# Substitutions in a nanobody designed against an archaeal flavodoxin-like protein

The target is a flavodoxin-like domain-containing protein from Archaea.

Target sequence: MKVVVVYYSKTGNTKSIAEIIAEKSKAKIIPINLLEKKGRGTEEERLKEAELFKQALNESEKADLLFIGTSTSFKQAQSKIRRFTKSVNAKNIGLFCTFTKDVGITLTELEEILSENNITIIGMQEFGGLKTGQFKELVNEERKKYIVKAEKFAEQCLEKIKRTEK

Starting nanobody, numbered sequentially along the chain: EVQLQESGGGLVQAGGSLRLSCAASGSIGSKNIMGWYRQAPGKQREVVAVISRRGYANYVDSVKGRFTISRDNAKNTVYLQMNSLKPEDTAVYYCNVRYPLSDGYQEWGKGTLVTVSS

Computed backbone of the complex, before any changes:
Amino acid sequence: MKVVVVYYSKTGNTKSIAEIIAEKSKAKIIPINLLEKKGRGTEEERLKEAELFKQALNESEKADLLFIGTSTSFKQAQSKIRRFTKSVNAKNIGLFCTFTKDVGITLTELEEILSENNITIIGMQEFGGLKTGQFKELVNEERKKYIVKAEKFAEQCLEKIKRTEK
Amino acid sequence: EVQLQESGGGLVQAGGSLRLSCAASGSIGSKNIMGWYRQAPGKQREVVAVISRRGYANYVDSVKGRFTISRDNAKNTVYLQMNSLKPEDTAVYYCNVRYPLSDGYQEWGKGTLVTVSS
């Protein structure tokens, strides 16, 4: 089983959740943006992001399970993730997002973009209550709650795919 | 052009219930999100609940467990069942259709007033 995680992370919260999901599912993990990049960035940074986007599309096409993760930006999925989602070709997709207070339309929008007969949304998981960059500062029981939730999400998606096998 | 027509607003006592309906006239696109937003006096319009064509819904935290969004795709109609209403739910409620393949394009209803008295 080939598993891929593609994500956009502005402040690192989504990256941290994506890494937990990837470790649990033994996935290849691909960011579609550079966390350190400011604004438009340097030419080298823009070229690297273009390569990441191409890699994400290429790897996702080969995946048995694709996780797509986004930070919530202006109450919806980040625009690069929306573009990726419009172009992706994968059978089984798990969606997740991170946000502080208001998820808005984030996962509902991605699900609607993906509403095709040949695409199964295997699971959807929200990770709320995370202030800007807060996950890396969490300790002990606070951090453990997010880890357990992310691991359970990954496990549930994997289990559902196994149930659809002969 | 699509027109959105809300109904079901009114005055209700705290703890009461209301059901909002919104029908879209004309042809809406094959991929769309219907939803309810609200605007209280002096505040910005905020999302209350949204729902995809397949029934995946999201809610603002303050209404989770009290409000239920649903839709009838054959009638292009979205509903908001509002239970256990509180004075802070008082607002003008707006129906919305958003087209995720056309960034930024939305259709808005005229709004229906919901007043919750203590």

All structures and changes in binding described here are computed predictions, not measurements.

## 1. Aspartate in place of Asn32

The starting nanobody is the first reference. Its Asn32, in CDR1, forms a backbone hydrogen bond with target Glu112. The modeled complex suggests that aspartate here leaves binding about the same, and asparagine stays. The hydrogen bond persists, probably because a main-chain contact depends little on which of two similar side chains is present.

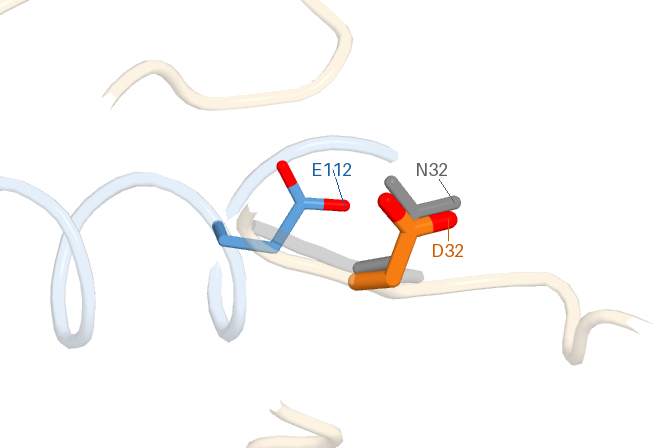
Aspartate (orange) in place of binder Asn32 (gray), with target Glu112 (blue). Only one of the repeated predictions is pictured each time, with dashes for its possible hydrogen bonds; some don't hold up in repeat predictions, and the text doesn't count them.

## 2. Tyrosine in place of Arg98

Arg98, in CDR3, rests against target Ile105. The prediction places tyrosine above the reference, and this candidate becomes the new one. Tyr98 keeps the Ile105 contact, lies against target Glu109 and hydrogen-bonds to both Glu109 and Gln76. A rigid ring tipped with a hydroxyl appears to suit this partly hydrophobic, partly polar patch.

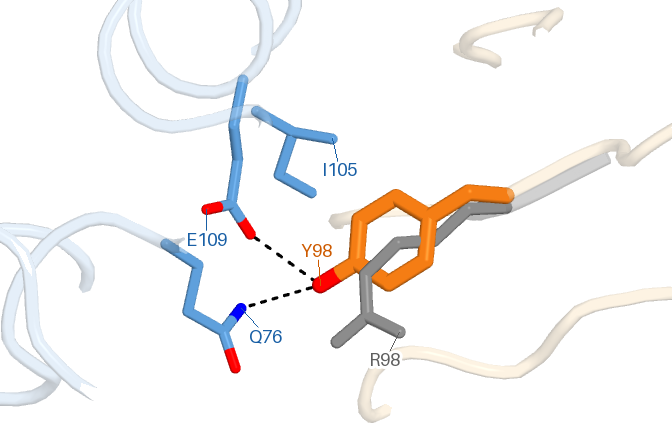
Tyrosine in place of binder Arg98, with target Gln76, Ile105 and Glu109.

## 3. Aspartate in place of Ser52

Ser52, in CDR2, hydrogen-bonds to target Glu111 and sits against Glu112. The aspartate variant is predicted to be a far weaker binder than the reference and is dropped. It cannot be placed reliably on the target. Extra bulk in a confined space is a plausible cause, perhaps worsened by a negative charge beside two glutamates.

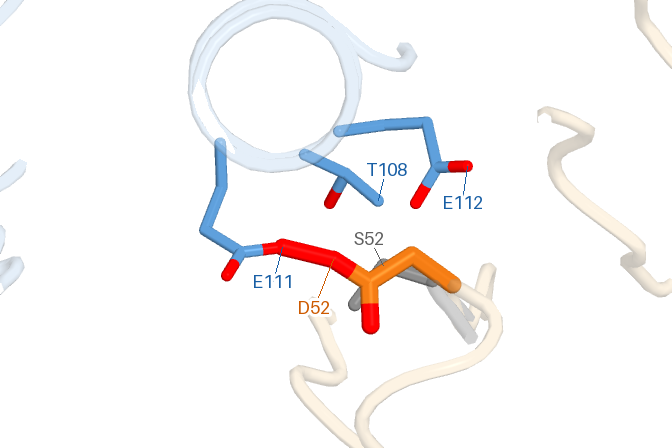
Aspartate in place of binder Ser52, with target Thr108, Glu111 and Glu112.

## 4. Valine in place of Ile33, threonine in place of Ser52

Ile33, in CDR1, covers Thr108, Glu109 and Glu112 on a target helix, where binder Ser52 also meets Glu111 and Glu112. In computed binding, the double variant falls far short of the reference and is discarded. Val33 reaches only Glu112, while Thr52 keeps the hydrogen bond and also touches Thr108. Lost packing or crowding by threonine's methyl group could be responsible, but the two are not separated.

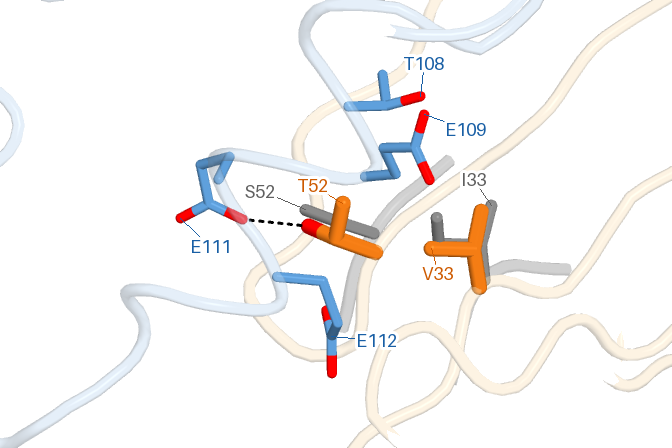
Valine and threonine in place of binder Ile33 and Ser52, with target Thr108, Glu109, Glu111 and Glu112.

## 5. Arginine in place of Tyr56

Tyr56, in CDR2, lies across target Leu107, Thr108, Glu111 and Met124. Arginine here is expected to lower affinity sharply, so tyrosine stays. Arg56 retains only Glu111 and Met124, and binder Arg53 loses its salt bridge to target Glu112 and hydrogen bond to Ser115. A flexible, charged chain seems a poor replacement for a flat ring on this partly hydrophobic surface.

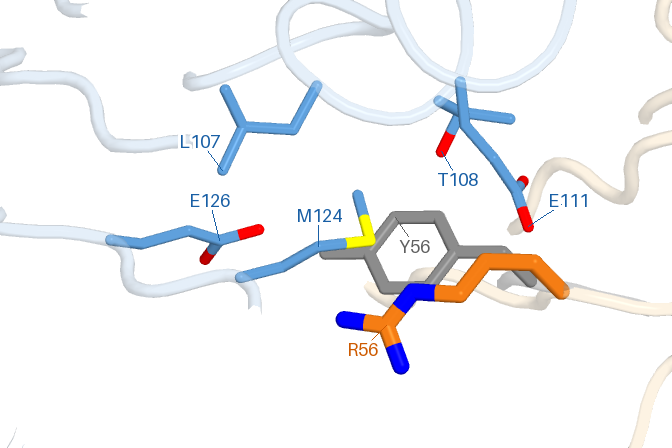
Arginine in place of binder Tyr56, with target Leu107, Thr108, Glu111 and Met124.

## 6. Leucine in place of Pro100

Pro100, in CDR3, contacts target Glu112 and Ile113. Predicted binding with leucine is worse than that of the reference, and proline is retained. Leu100 touches the same residues, but binder Lys31 loses its contact with target Glu112 and salt bridge to Glu116, and binder Tyr98 no longer rests on Glu109. Proline's rigidity may help hold the surrounding loops in position.

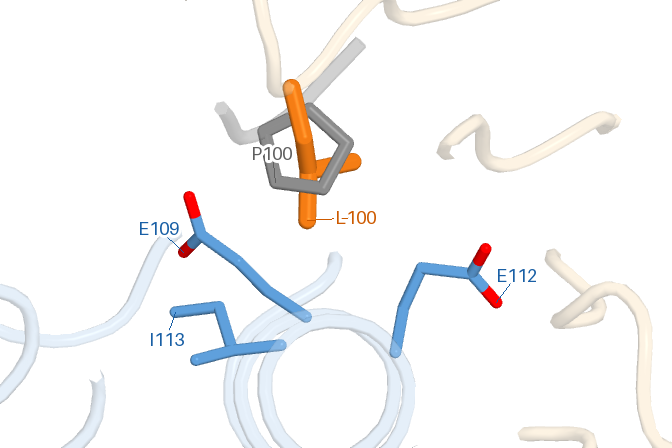
Leucine in place of binder Pro100, with target Glu109, Glu112 and Ile113.

## 7. Leucine in place of Ile28, valine in place of Leu101

Ile28, in CDR1, has no lasting contact with the target, whereas Leu101, in CDR3, touches target Lys86 and Ile113. The modeled complex suggests that the pair tightens binding, and both substitutions enter the reference. Leu28 likewise lacks a stable contact, and Val101 keeps only Lys86. The contacts do not explain the gain, and neither substitution can be credited alone.

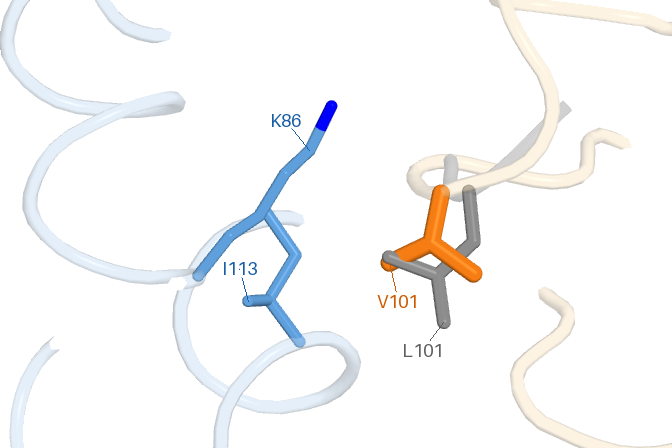
Valine in place of binder Leu101, with target Lys86 and Ile113.

## 8. Glycine in place of Lys31

Lys31, in CDR1, runs along target Glu112 and Ile113, hydrogen-bonds to the Ile113 backbone and forms a salt bridge with Glu116. The prediction ranks glycine below the reference, so lysine remains. Gly31 makes backbone hydrogen bonds to Glu112 and Glu116, and binder Ser30 also bonds to Glu116. These apparently do not compensate for lysine's charge pairing and packing.

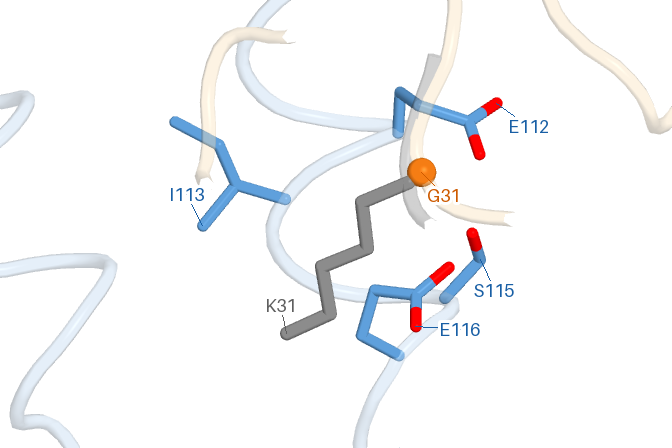
Glycine in place of binder Lys31, with target Glu112, Ile113, Ser115 and Glu116.

## 9. Histidine in place of Arg54

Arg54, in CDR2, touches target Ser115 and hydrogen-bonds to the backbone of Glu116. The histidine variant is modeled as a weaker binder than the reference and is not kept. His54 still touches Ser115 but bonds to target Glu111 instead. Shorter and mostly neutral, histidine probably complements this acidic region less well.

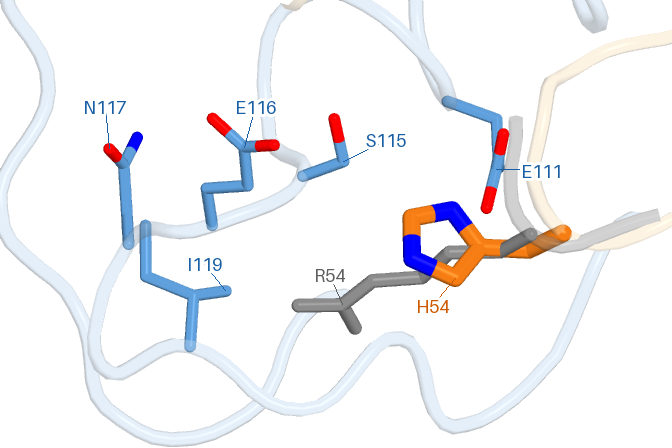
Histidine in place of binder Arg54, with target Glu111, Ser115 and Glu116.

## 10. Valine in place of Ile33, arginine in place of Ser52

Binder Ile33 contacts target Thr108, Glu109 and Glu112, and binder Ser52 contacts Glu111 and Glu112. In predicted binding, this candidate greatly underperforms the reference and is set aside. No dependable bound arrangement emerges. Arginine may be too large despite its complementary charge, although valine could share the blame.

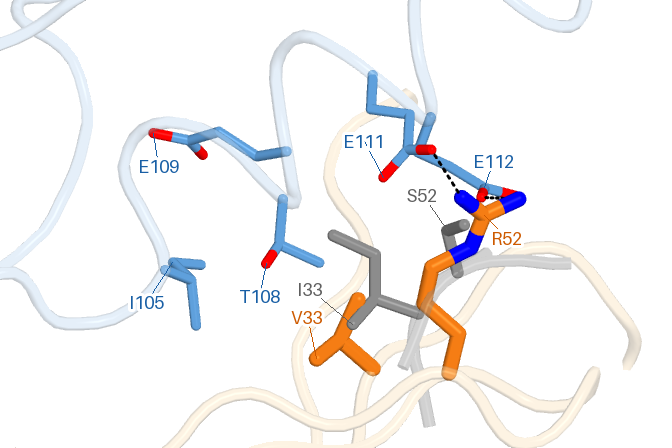
Valine and arginine in place of binder Ile33 and Ser52, with target Thr108, Glu109, Glu111 and Glu112.

## 11. Glutamine in place of Ser52

Here binder Ser52, which bonds to target Glu111 and abuts Glu112, changes alone. Glutamine is expected to reduce affinity greatly, and serine stays. The nanobody's position on the target is again uncertain. Because glutamine is neutral, size seems a better explanation than charge for this position's sensitivity.

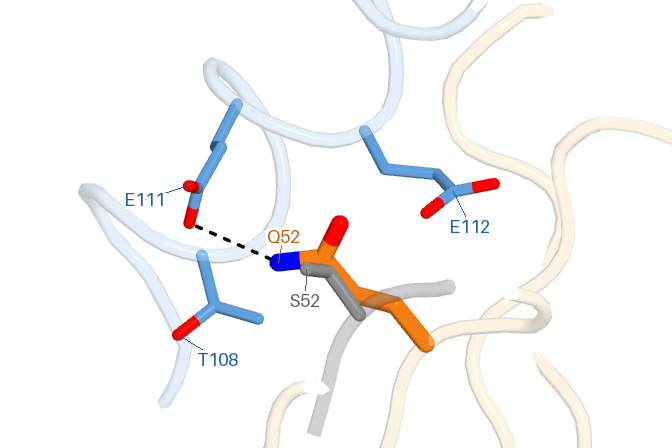
Glutamine in place of binder Ser52, with target Thr108, Glu111 and Glu112.

## 12. Leucine in place of Lys31, asparagine in place of Ser52

Binder Lys31 engages target Glu112, Ile113 and Glu116, while binder Ser52 engages Glu111 and Glu112. Computed binding after both substitutions is far worse than that of the reference, and neither is kept. Leu31 touches Glu112 and Glu116 but lacks lysine's salt bridge and hydrogen bond. Asn52 preserves serine's contacts and adds a bond to the backbone of target Thr108. Lost charge at one position, added bulk at the other, or both may outweigh that bond.

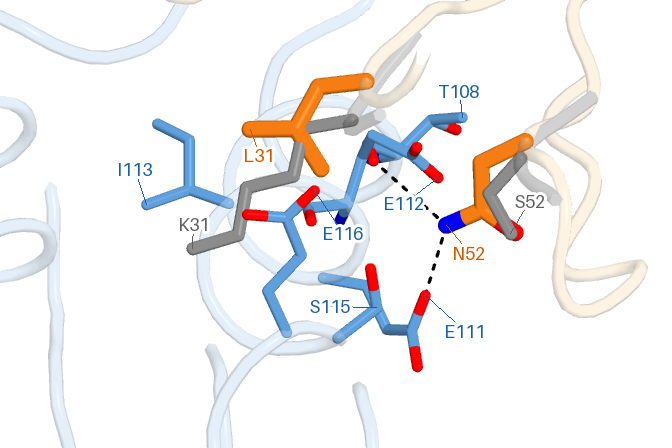
Leucine and asparagine in place of binder Lys31 and Ser52, with target Thr108, Glu111, Glu112, Ile113 and Glu116.

## 13. Lysine in place of Tyr56

In the current reference, Tyr56 lies against target Glu111 and Met124. Modeling suggests that lysine loosens binding severely, so the reference is unchanged. The complex is too uncertain for contacts to be assigned. Together with the arginine result, this suggests that positive charge cannot replace the ring's packing, even beside a glutamate.

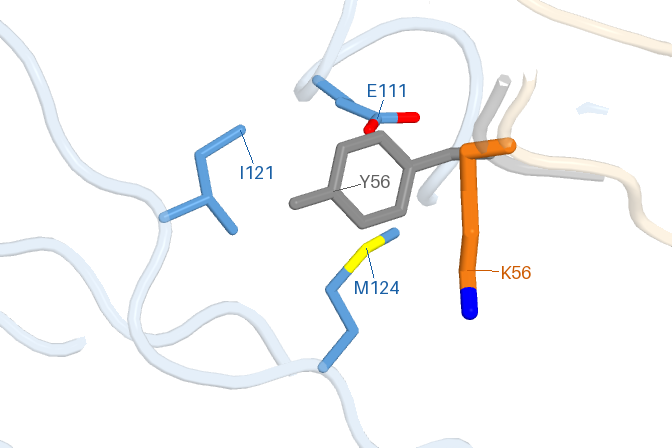
Lysine in place of binder Tyr56, with target Glu111, Ile121 and Met124.

## 14. Arginine in place of Asn32, leucine in place of Pro100

Binder Asn32 bonds through its backbone to target Glu112, and binder Pro100 meets Glu112 and Ile113. The prediction puts this candidate far below the reference, and it is discarded. Arg32 only grazes Glu112, Leu100 exchanges Ile113 for target Glu109, and binder Lys31 loses its packing against Glu112 and Ile113. The drop exceeds that for leucine alone on an earlier reference, so arginine may add a penalty of its own.

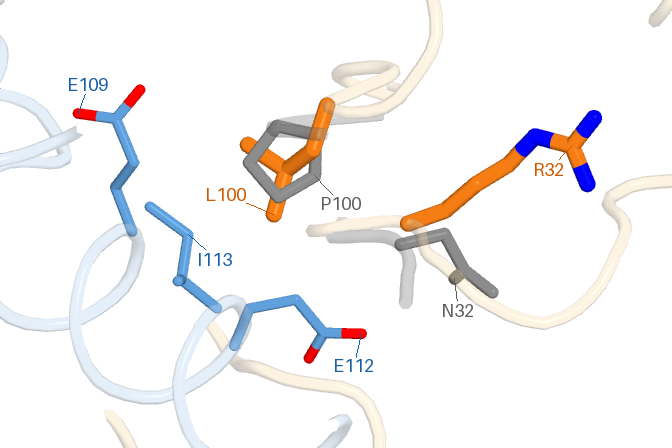
Arginine and leucine in place of binder Asn32 and Pro100, with target Glu109, Glu112 and Ile113.

## 15. Glutamine in place of Asn58, phenylalanine in place of Tyr59

In CDR2, Asn58 hydrogen-bonds to target Glu126, while Tyr59 makes no consistent contact. The double variant is predicted to be a stronger binder than the reference and replaces it. Gln58 keeps the Glu126 bond, lies against target Val103 and Leu107, and bonds to the backbone of Thr106, Leu107 and Thr108 as well as the Thr108 side chain. Phe59 only brushes Val103. Glutamine's longer reach is a plausible explanation, though neither substitution is tested alone.

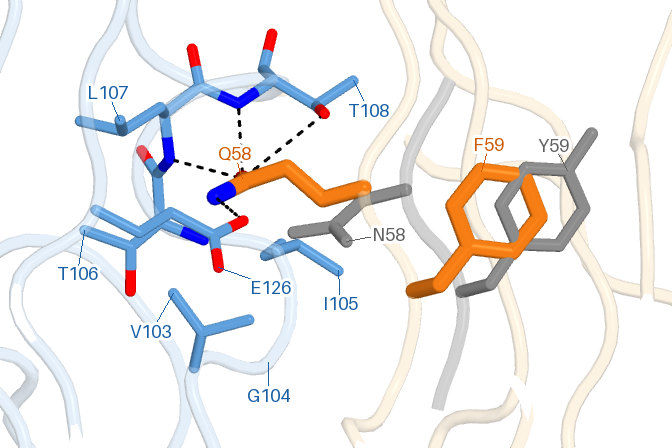
Glutamine and phenylalanine in place of binder Asn58 and Tyr59, with target Val103, Thr106, Leu107, Thr108 and Glu126.

## The final design and what the target favors

The best design carries leucine in place of Ile28, glutamine in place of Asn58, phenylalanine in place of Tyr59, tyrosine in place of Arg98 and valine in place of Leu101. It is predicted to bind far better than the starting nanobody, and its interface is modeled with confidence.

Final sequence: EVQLQESGGGLVQAGGSLRLSCAASGSLGSKNIMGWYRQAPGKQREVVAVISRRGYAQFVDSVKGRFTISRDNAKNTVYLQMNSLKPEDTAVYYCNVYYPVSDGYQEWGKGTLVTVSS

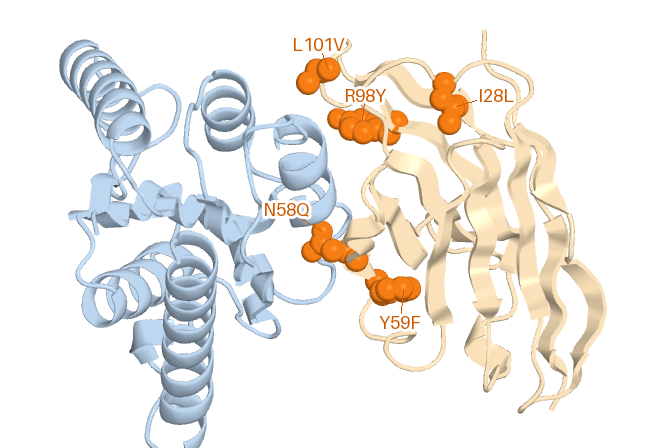
The final complex, with the target in pale blue, the binder in pale orange and the substituted side chains as orange spheres.

The predictions favor a binder that fits closely around the target's acidic helix bearing Glu109, Glu111 and Glu112. Against that helix they prefer a small serine at binder position 52 and a rigid proline at 100. Isoleucine at 33 covers more of the helix than valine, though it is never changed alone. Near the helix's end, they favor long, positive side chains at binder positions 31 and 54. On the partly hydrophobic flanks, tyrosine at 56 and 98 fares better than the basic alternatives. Glutamine at 58 with phenylalanine at 59, and leucine at 28 with valine at 101, are supported only as pairs.

The same predictions argue against enlarging Ser52, trading Tyr56 for a basic residue, exchanging Pro100 for leucine, or removing the charge at 31 or 54. Although the site is acidic, positive charge appears to help only where the side chain's shape also fits.